# Editing a minibinder against a plant cysteine proteinase inhibitor

The target, a cysteine proteinase inhibitor from a flowering plant: MATLGGARDSGCANSAEVEDLARFAVQEHNKKQNALLEFVRVVKAKEQVVTGTMHHLTLEAIDAGKKKLYEAKVWVKPWLNFKELQDFTHASDSPSVTPADLGANKGH

The starting binder, a helical design of 88 residues: SNYLFEEGGITEAEVKEMAREMARLARRRGMKPSIRMRIAMVLDRIQERRPGLTEEDLQEFLRRHERRLRRIVAEGFREVEEELAAAQ

This is the structural model for those sequences.
Amino acid sequence: MATLGGARDSGCANSAEVEDLARFAVQEHNKKQNALLEFVRVVKAKEQVVTGTMHHLTLEAIDAGKKKLYEAKVWVKPWLNFKELQDFTHASDSPSVTPADLGANKGH
Amino acid sequence: SNYLFEEGGITEAEVKEMAREMARLARRRGMKPSIRMRIAMVLDRIQERRPGLTEEDLQEFLRRHERRLRRIVAEGFREVEEELAAAQ
Repeated sequence: MATLGGARDSGCANSAEVEDLARFAVQEHNKKQNALLEFVRVVKAKEQVVTGTMHHLTLEAIDAGKKKLYEAKVWVKPWLNFKELQDFTHASDSPSVTPADLGANKGH
Repeated sequence: SNYLFEEGGITEAEVKEMAREMARLARRRGMKPSIRMRIAMVLDRIQERRPGLTEEDLQEFLRRHERRLRRIVAEGFREVEEELAAAQ
């Protein structure tokens, strides 16, 4: 049982809503950094109760022809139509990846 | 202990009124927020009235009083839902 204050898996987070937030994160990152990342998919999503909901997203995007993993934090207050990219970083797990990471992606 | 409630000057009555405000807002926006979303809405309202409270302060407040906050927020939302149902 997850506490209200702890991050938990977004049970409906494989939904279009989570994907929209991830695309927003990539778009905002591109604007702020003059980058050209191409969103691929959401890998993992968690949400946390704050003064709003903090979405912790692990997403895959293409940078200069290479797939890379990124972690983003998107702060959302749906009752105010507010969302804001709080953080966007290249994950320590490179998409050029350990053998374990290659096995995890299993021929999709 | 109700330490943050007492020190902060935030009472259960104030929290319930904030919950009622958020329930009316949710209804106007056509939203049916989960308990987690309802708590988030109320915490945001508390911070608006007390802008010196940090996210860490509100997280500790939530952790210490989770059951109490859940009850108060549920009561506020339920009261508004009943009021609106009776008015139709």

The site consists mainly of target loops. Target Pro78 and Trp79 present their rings to a group of binder residues that includes Met31, Met37 and Met41, while target Lys77 forms a salt bridge with binder Asp44. The target's Val49 to Gly52 stretch meets the binder's second and third helices, as does its N-terminal segment around Leu4.

All the structures, gains, losses and neutral results here are computed rather than measured. Each step edits the best design so far, called the incumbent, and is compared with it. Edited residues always belong to the binder.

## Step 1: glutamine in place of Met31

Glutamine at loop position 31 is predicted to weaken binding greatly and is dropped. Methionine lies against target Pro78 and Trp79, whose rings plausibly prefer it to a polar amide. The variant cannot be placed reliably on the target, so its contacts are unknown.

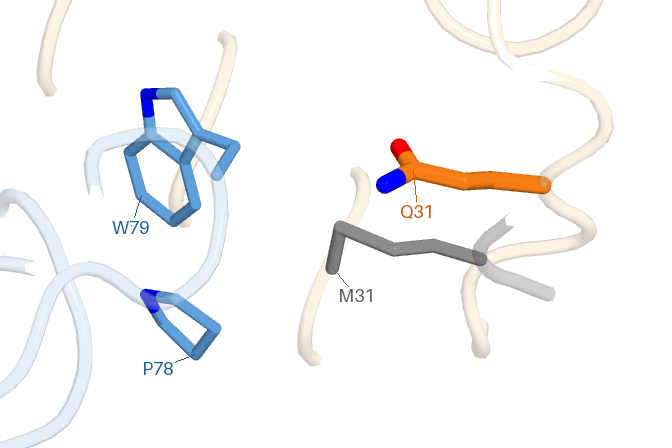
Glutamine (orange) in place of Met31 (gray), with target Pro78 and Trp79 in blue. Dashes in these pictures mark polar contacts in a single prediction; only those that persist from model to model count as bonds in the text.

## Step 2: tyrosine in place of Arg36, serine in place of Glu55

With Tyr36 and Ser55, computed binding goes down, and the starting design stays. Tyrosine, on the second helix, avoids arginine's like-charge pairing with target Arg8 but loses its hydrogen bond to the target's Gly6 backbone. Serine, on the third, gives up glutamate's contacts with target Val50 and Thr51. Either loss could be responsible.

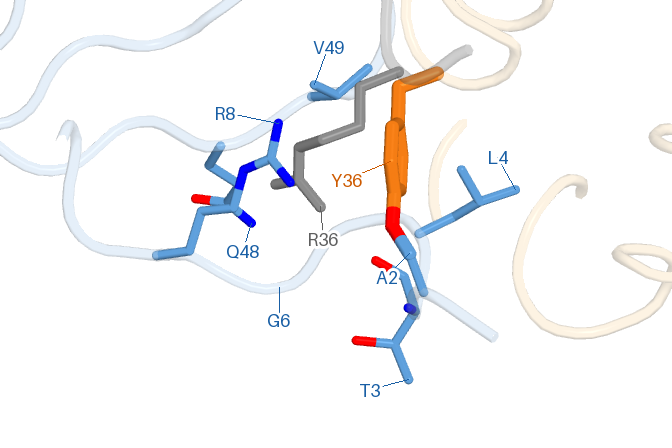
Tyrosine in place of Arg36, with target Leu4, Gly6, Arg8 and Val49.

## Step 3: lysine in place of Arg29, tyrosine in place of Glu66

Lys29 with Tyr66 is predicted to be neutral, and neither is kept. On the first helix, lysine rests against target Trp79, whose backbone arginine hydrogen-bonds. On the third, tyrosine touches target Leu4 as glutamate does, with no evident reward for the ring.

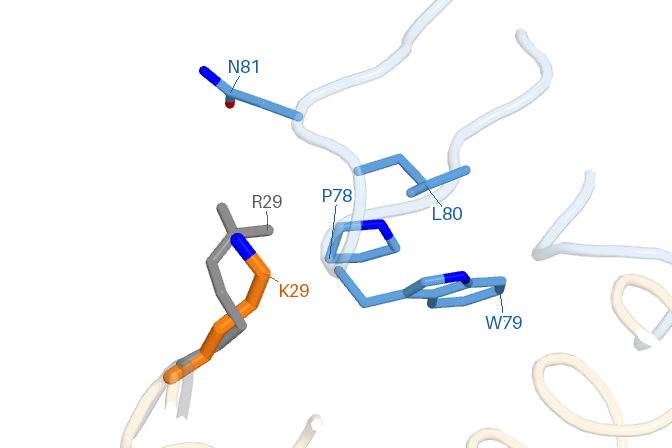
Lysine in place of Arg29, with target Pro78, Trp79 and Leu80.

## Step 4: isoleucine in place of Leu25

Ile25 leaves predicted affinity about level and is not adopted. This first-helix position loses its contact with target Trp79, while binder Arg29 settles against that residue and binder Ile39 meets target Leu4. The leucine contact seems dispensable, or is compensated.

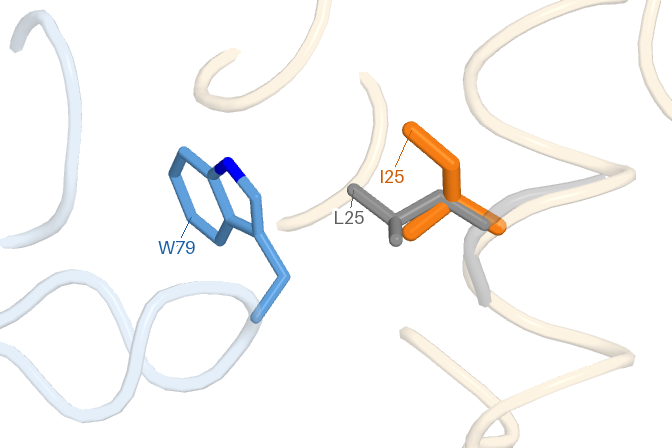
Isoleucine in place of Leu25, with target Trp79.

## Step 5: arginine in place of Glu55

Arg55 is predicted to strengthen binding greatly, making this design the incumbent. Glutamate hydrogen-bonds to target Thr51; arginine still touches that residue but extends to the target's strands, lying against Trp75 and hydrogen-bonding to Gln86. Elsewhere, binder Ile39, Ala40 and Leu43 gain contacts with target Leu4, Trp79 and Thr51, respectively. Longer reach and a closer-seated second helix may explain the gain.

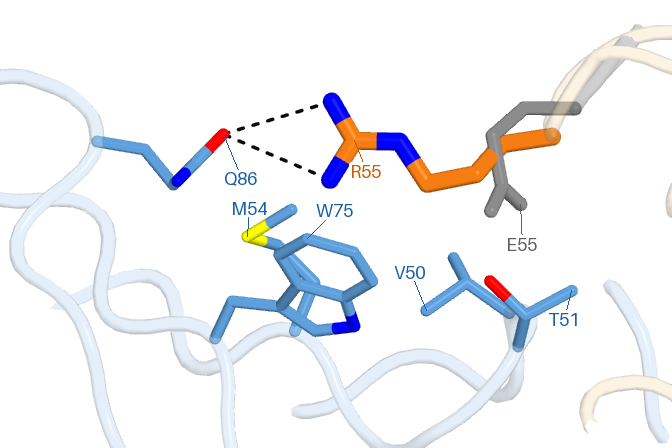
Arginine in place of Glu55, with target Thr51, Trp75 and Gln86.

## Step 6: lysine in place of Arg29, glutamate in place of Arg55

Combining Lys29 with a return to Glu55 is expected to hurt, so the incumbent stands. Glutamate recovers its bonding to target Thr51 but misses Trp75 and Gln86, and lysine again trades a backbone hydrogen bond for contact with target Trp79. Given step 5, position 55 is the likelier cause.

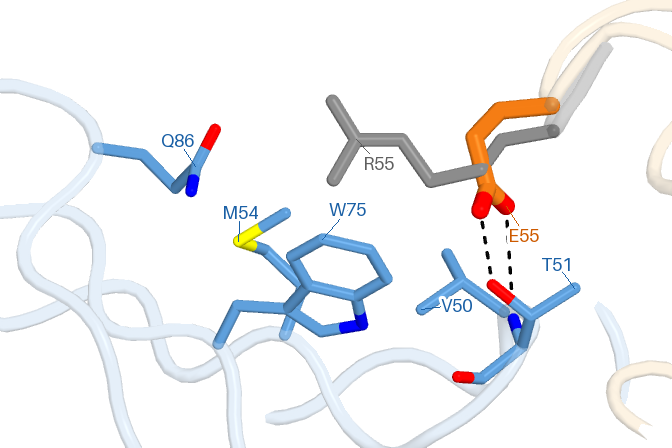
Glutamate in place of Arg55, with target Thr51, Trp75 and Gln86.

## Step 7: phenylalanine in place of Leu43

Predicted affinity is lower with Phe43, and leucine stays. From the second helix, the ring touches target Val50 in addition to Thr51, but binder Ile58's predecessor in the sequence is unchanged while binder Leu58 loses its own contact with that threonine. The larger side chain may crowd its neighbour away from the loop.

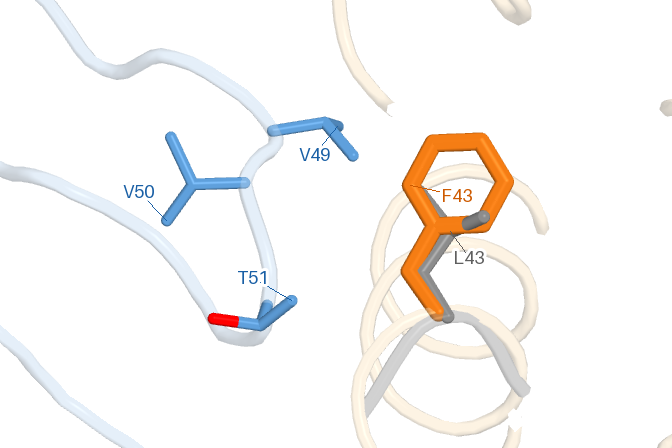
Phenylalanine in place of Leu43, with target Val49, Val50 and Thr51.

## Step 8: lysine in place of Arg29, isoleucine in place of Leu58

Computed binding goes up with Lys29 and Ile58, and both join the incumbent. Lysine now keeps the backbone hydrogen bond to target Trp79 while also leaning on that residue. Isoleucine, on the third helix, touches target Thr51 as leucine does, and adjacent binder Gln59 regains a hydrogen bond to the target's Val49 backbone. This step alone cannot divide the credit.

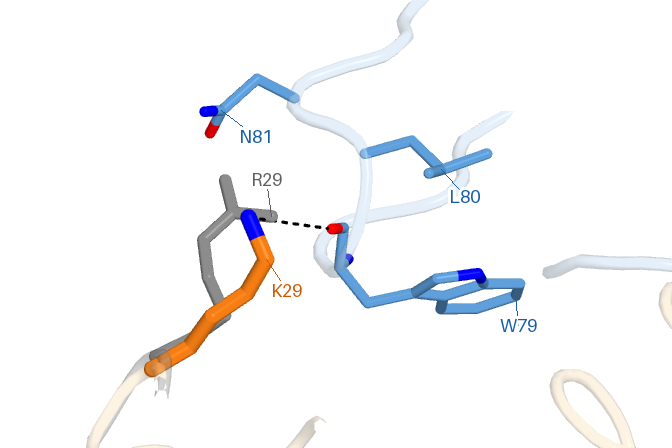
Lysine in place of Arg29, with target Trp79, Leu80 and Asn81.

## Step 9: histidine in place of Gln59, alanine in place of Leu62

His59 with Ala62, both on the third helix, is predicted to be strongly deleterious and is discarded. Histidine exchanges glutamine's hydrogen bond to target Val49 for bonds to Gly5 and Gln48. Leucine covers target Leu4, Gly5 and Val49, whereas alanine only grazes Leu4. Lost hydrophobic burial is a plausible cause, though histidine may contribute.

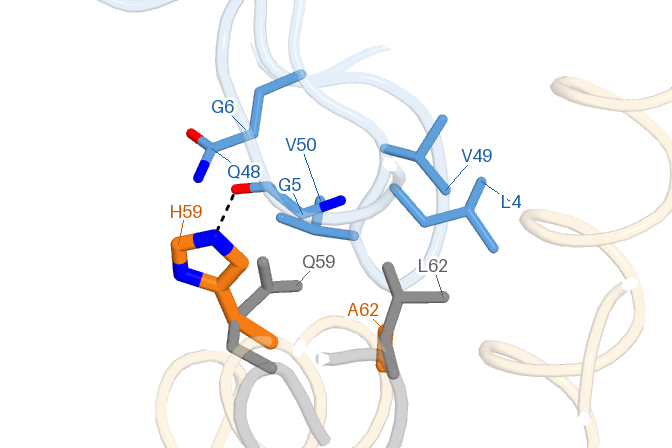
Histidine in place of Gln59 and alanine in place of Leu62, with target Leu4, Gly5, Gln48 and Val49.

## Step 10: asparagine in place of Ile35, lysine in place of Arg36

Asn35 and Lys36 together are expected to hurt badly, and neither is retained. In the incumbent, Arg36 forms a salt bridge and a backbone hydrogen bond with target Glu47; lysine loses these yet stays near the like charge of target Arg8. Position 35 has no stable target contact either way, but asparagine, a poor helix former, could unsettle the second helix.

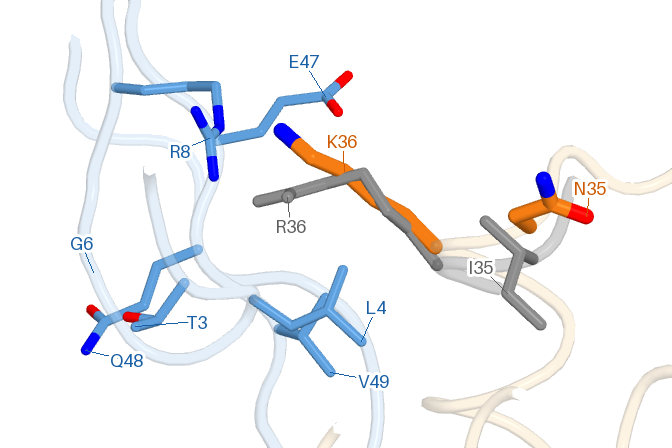
Asparagine in place of Ile35 and lysine in place of Arg36, with target Leu4, Arg8, Glu47 and Val49.

## Step 11: aspartate in place of Leu62, lysine in place of Arg70

With Asp62 and Lys70, computed binding falls steeply, leaving the incumbent unchanged. Aspartate retains only a faint touch on target Val49, and lysine loses arginine's contact with target Leu4. Binder Arg36 also parts from target Leu4 and Arg8. As in step 9, a short residue at 62 probably leaves a hydrophobic patch unfilled, here with a charge beside it.

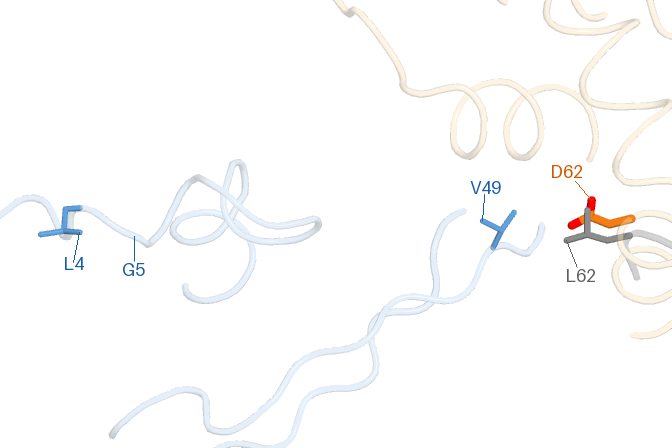
Aspartate in place of Leu62, with target Leu4, Gly5 and Val49.

## Step 12: lysine in place of Gln47, leucine in place of Arg70

Lys47 with Leu70 is predicted to be beneficial, and both are carried forward. Lysine, on the second helix, has less contact with target Thr51 than glutamine does. Leucine, on the third, takes over arginine's contact with target Leu4. A nonpolar partner may suit Leu4 better, but no new contact explains the gain and neither edit is tested alone.

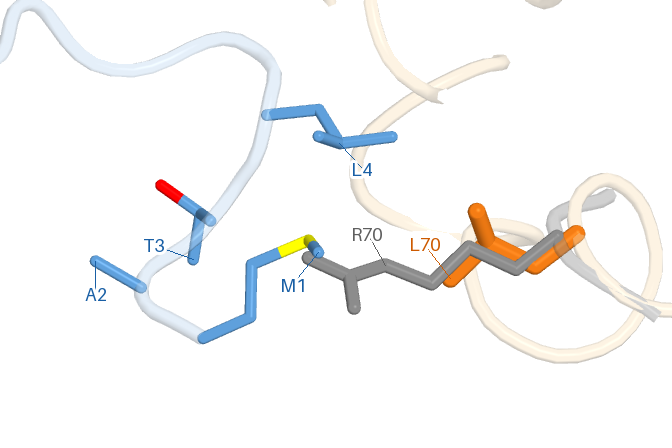
Leucine in place of Arg70, with target Met1 through Leu4.

## Step 13: isoleucine in place of Met37, valine in place of Met41

Predicted affinity is much lower with Ile37 and Val41, so the second helix keeps its methionines. The replacements still touch the target's Pro78–Trp79 loop, although binder Met31 loses contact with Pro78. That hardly accounts for so large a drop; perhaps rigid, beta-branched side chains fit the rings, or the helix, less well than flexible methionine.

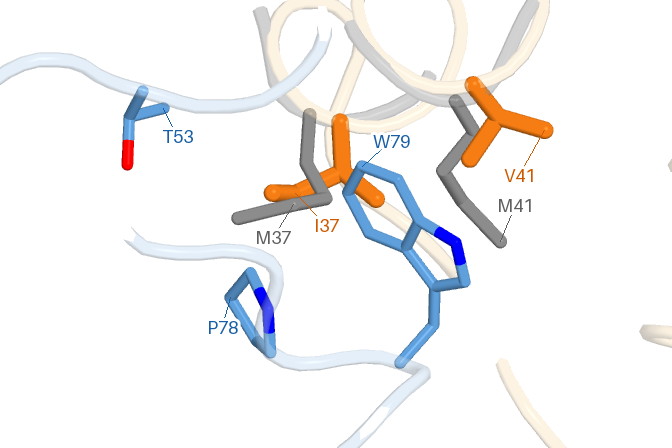
Isoleucine in place of Met37 and valine in place of Met41, with target Thr53, Pro78 and Trp79.

## Step 14: histidine in place of Leu43, asparagine in place of Arg55

His43 and Asn55 are predicted to weaken binding sharply and are set aside. Where leucine sits against target Thr51, histidine merely brushes the Val49 to Thr51 stretch. Asparagine hydrogen-bonds to target Thr51 instead of Gln86, recalling Glu55. Looser packing and shorter reach may both matter.

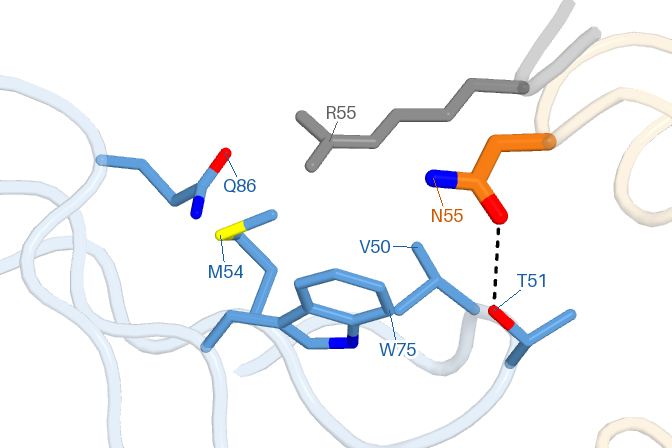
Asparagine in place of Arg55, with target Thr51, Trp75 and Gln86.

## Step 15: serine in place of Thr54, methionine in place of Arg55

Ser54 with Met55 leaves computed binding essentially unchanged, and the incumbent holds. Loop position 54 has no lasting target contact before or after. Methionine gives up the hydrogen bond to target Gln86 but lies against Val50 and Trp75, suggesting that a long side chain can serve here without a positive charge.

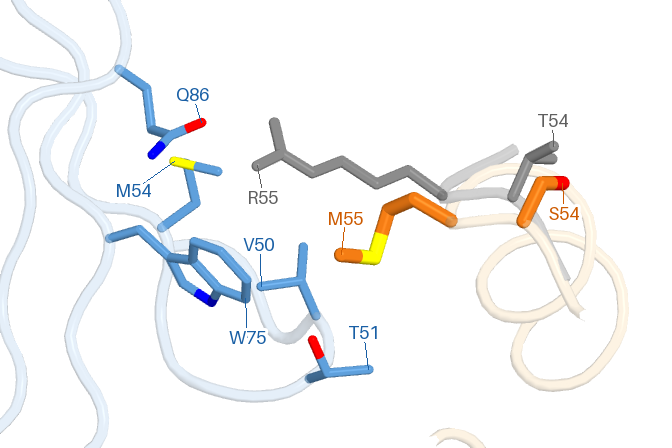
Serine in place of Thr54 and methionine in place of Arg55, with target Val50, Trp75 and Gln86.

## Step 16: tyrosine in place of Gln59

Tyr59 is expected to hurt and is not taken up. Glutamine hydrogen-bonds to the target backbone at Gly5 and Val49, while tyrosine simply rests against target Gln48 and Val50. The ring apparently cannot make up for the lost polar bridge.

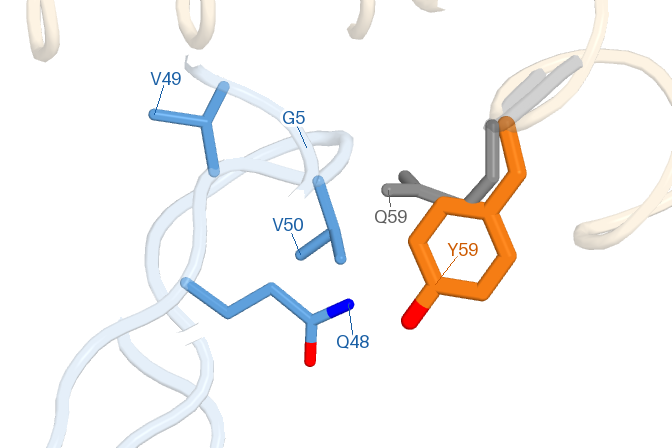
Tyrosine in place of Gln59, with target Gly5, Gln48, Val49 and Val50.

## Step 17: aspartate in place of Leu43, valine in place of Leu70

Asp43 with Val70 gives far lower predicted affinity, and both leucines stay. Aspartate still touches target Thr51, probably at the cost of partly burying a charge. The shorter valine scarcely reaches target Leu4, which also loses contact with binder Leu62. Either edit could drive the decline.

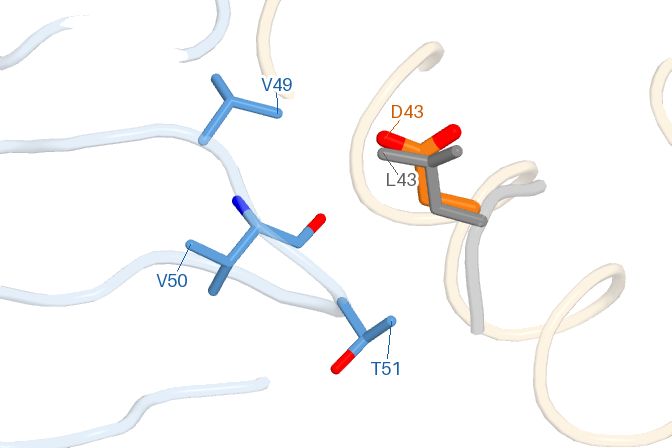
Aspartate in place of Leu43, with target Val49, Val50 and Thr51.

## Step 18: arginine in place of Lys29

Restoring Arg29 is predicted to be neutral, so lysine remains. Arginine keeps the backbone hydrogen bond to target Trp79 without lysine's additional packing. That packing thus seems to matter little, which points to Ile58 as the likelier source of the gain in step 8.

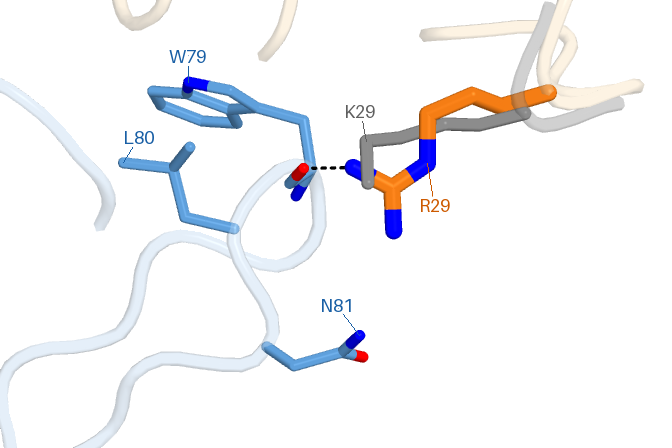
Arginine in place of Lys29, with target Trp79, Leu80 and Asn81.

## The resulting design

The best design overall is the incumbent from step 12: SNYLFEEGGITEAEVKEMAREMARLARRKGMKPSIRMRIAMVLDRIKERRPGLTREDIQEFLRRHERRLLRIVAEGFREVEEELAAAQ

It differs from the start by Lys29, Lys47, Arg55, Ile58 and Leu70. Its predicted binding is far better, and its interface is modelled with confidence.

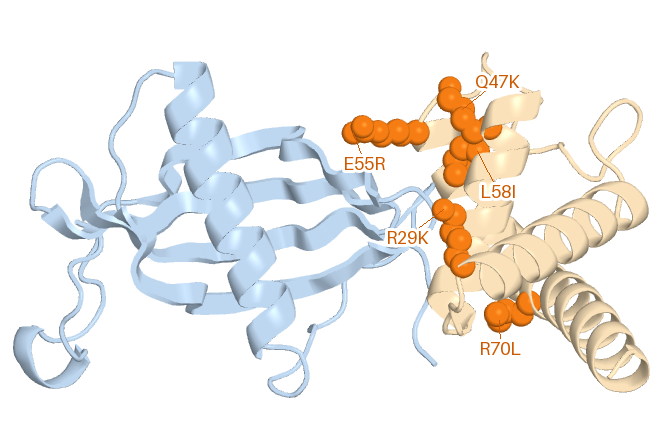
The final complex, with the target pale blue, the binder pale orange and side chains that differ from the start as orange spheres.

## What this target wants from a binder

Around target Pro78 and Trp79, the predictions favor flexible nonpolar side chains: methionine at binder position 31 and, judged as a pair, at 37 and 41. Lysine and arginine serve equally at 29. Binder Asp44 retains its salt bridge to target Lys77, though no edit tests it.

Along target Val49 to Thr51, they favor medium aliphatic residues, binder Leu43 and Ile58, with Gln59 bonding to the target backbone. The clearest gain comes from a long side chain at 55 that reaches target Trp75 or Gln86: arginine, with methionine apparently comparable.

Near target Leu4, they favor binder Leu62 and Leu70, plus Arg36 paired with target Glu47, although all of this evidence comes from paired edits.

The predictions argue against a polar residue at 31, aromatic rings at 43 or 59, and glutamate at 55. Paired edits also caution against polar residues at 43, short ones at 55 or 62, and beta-branching at 37 and 41.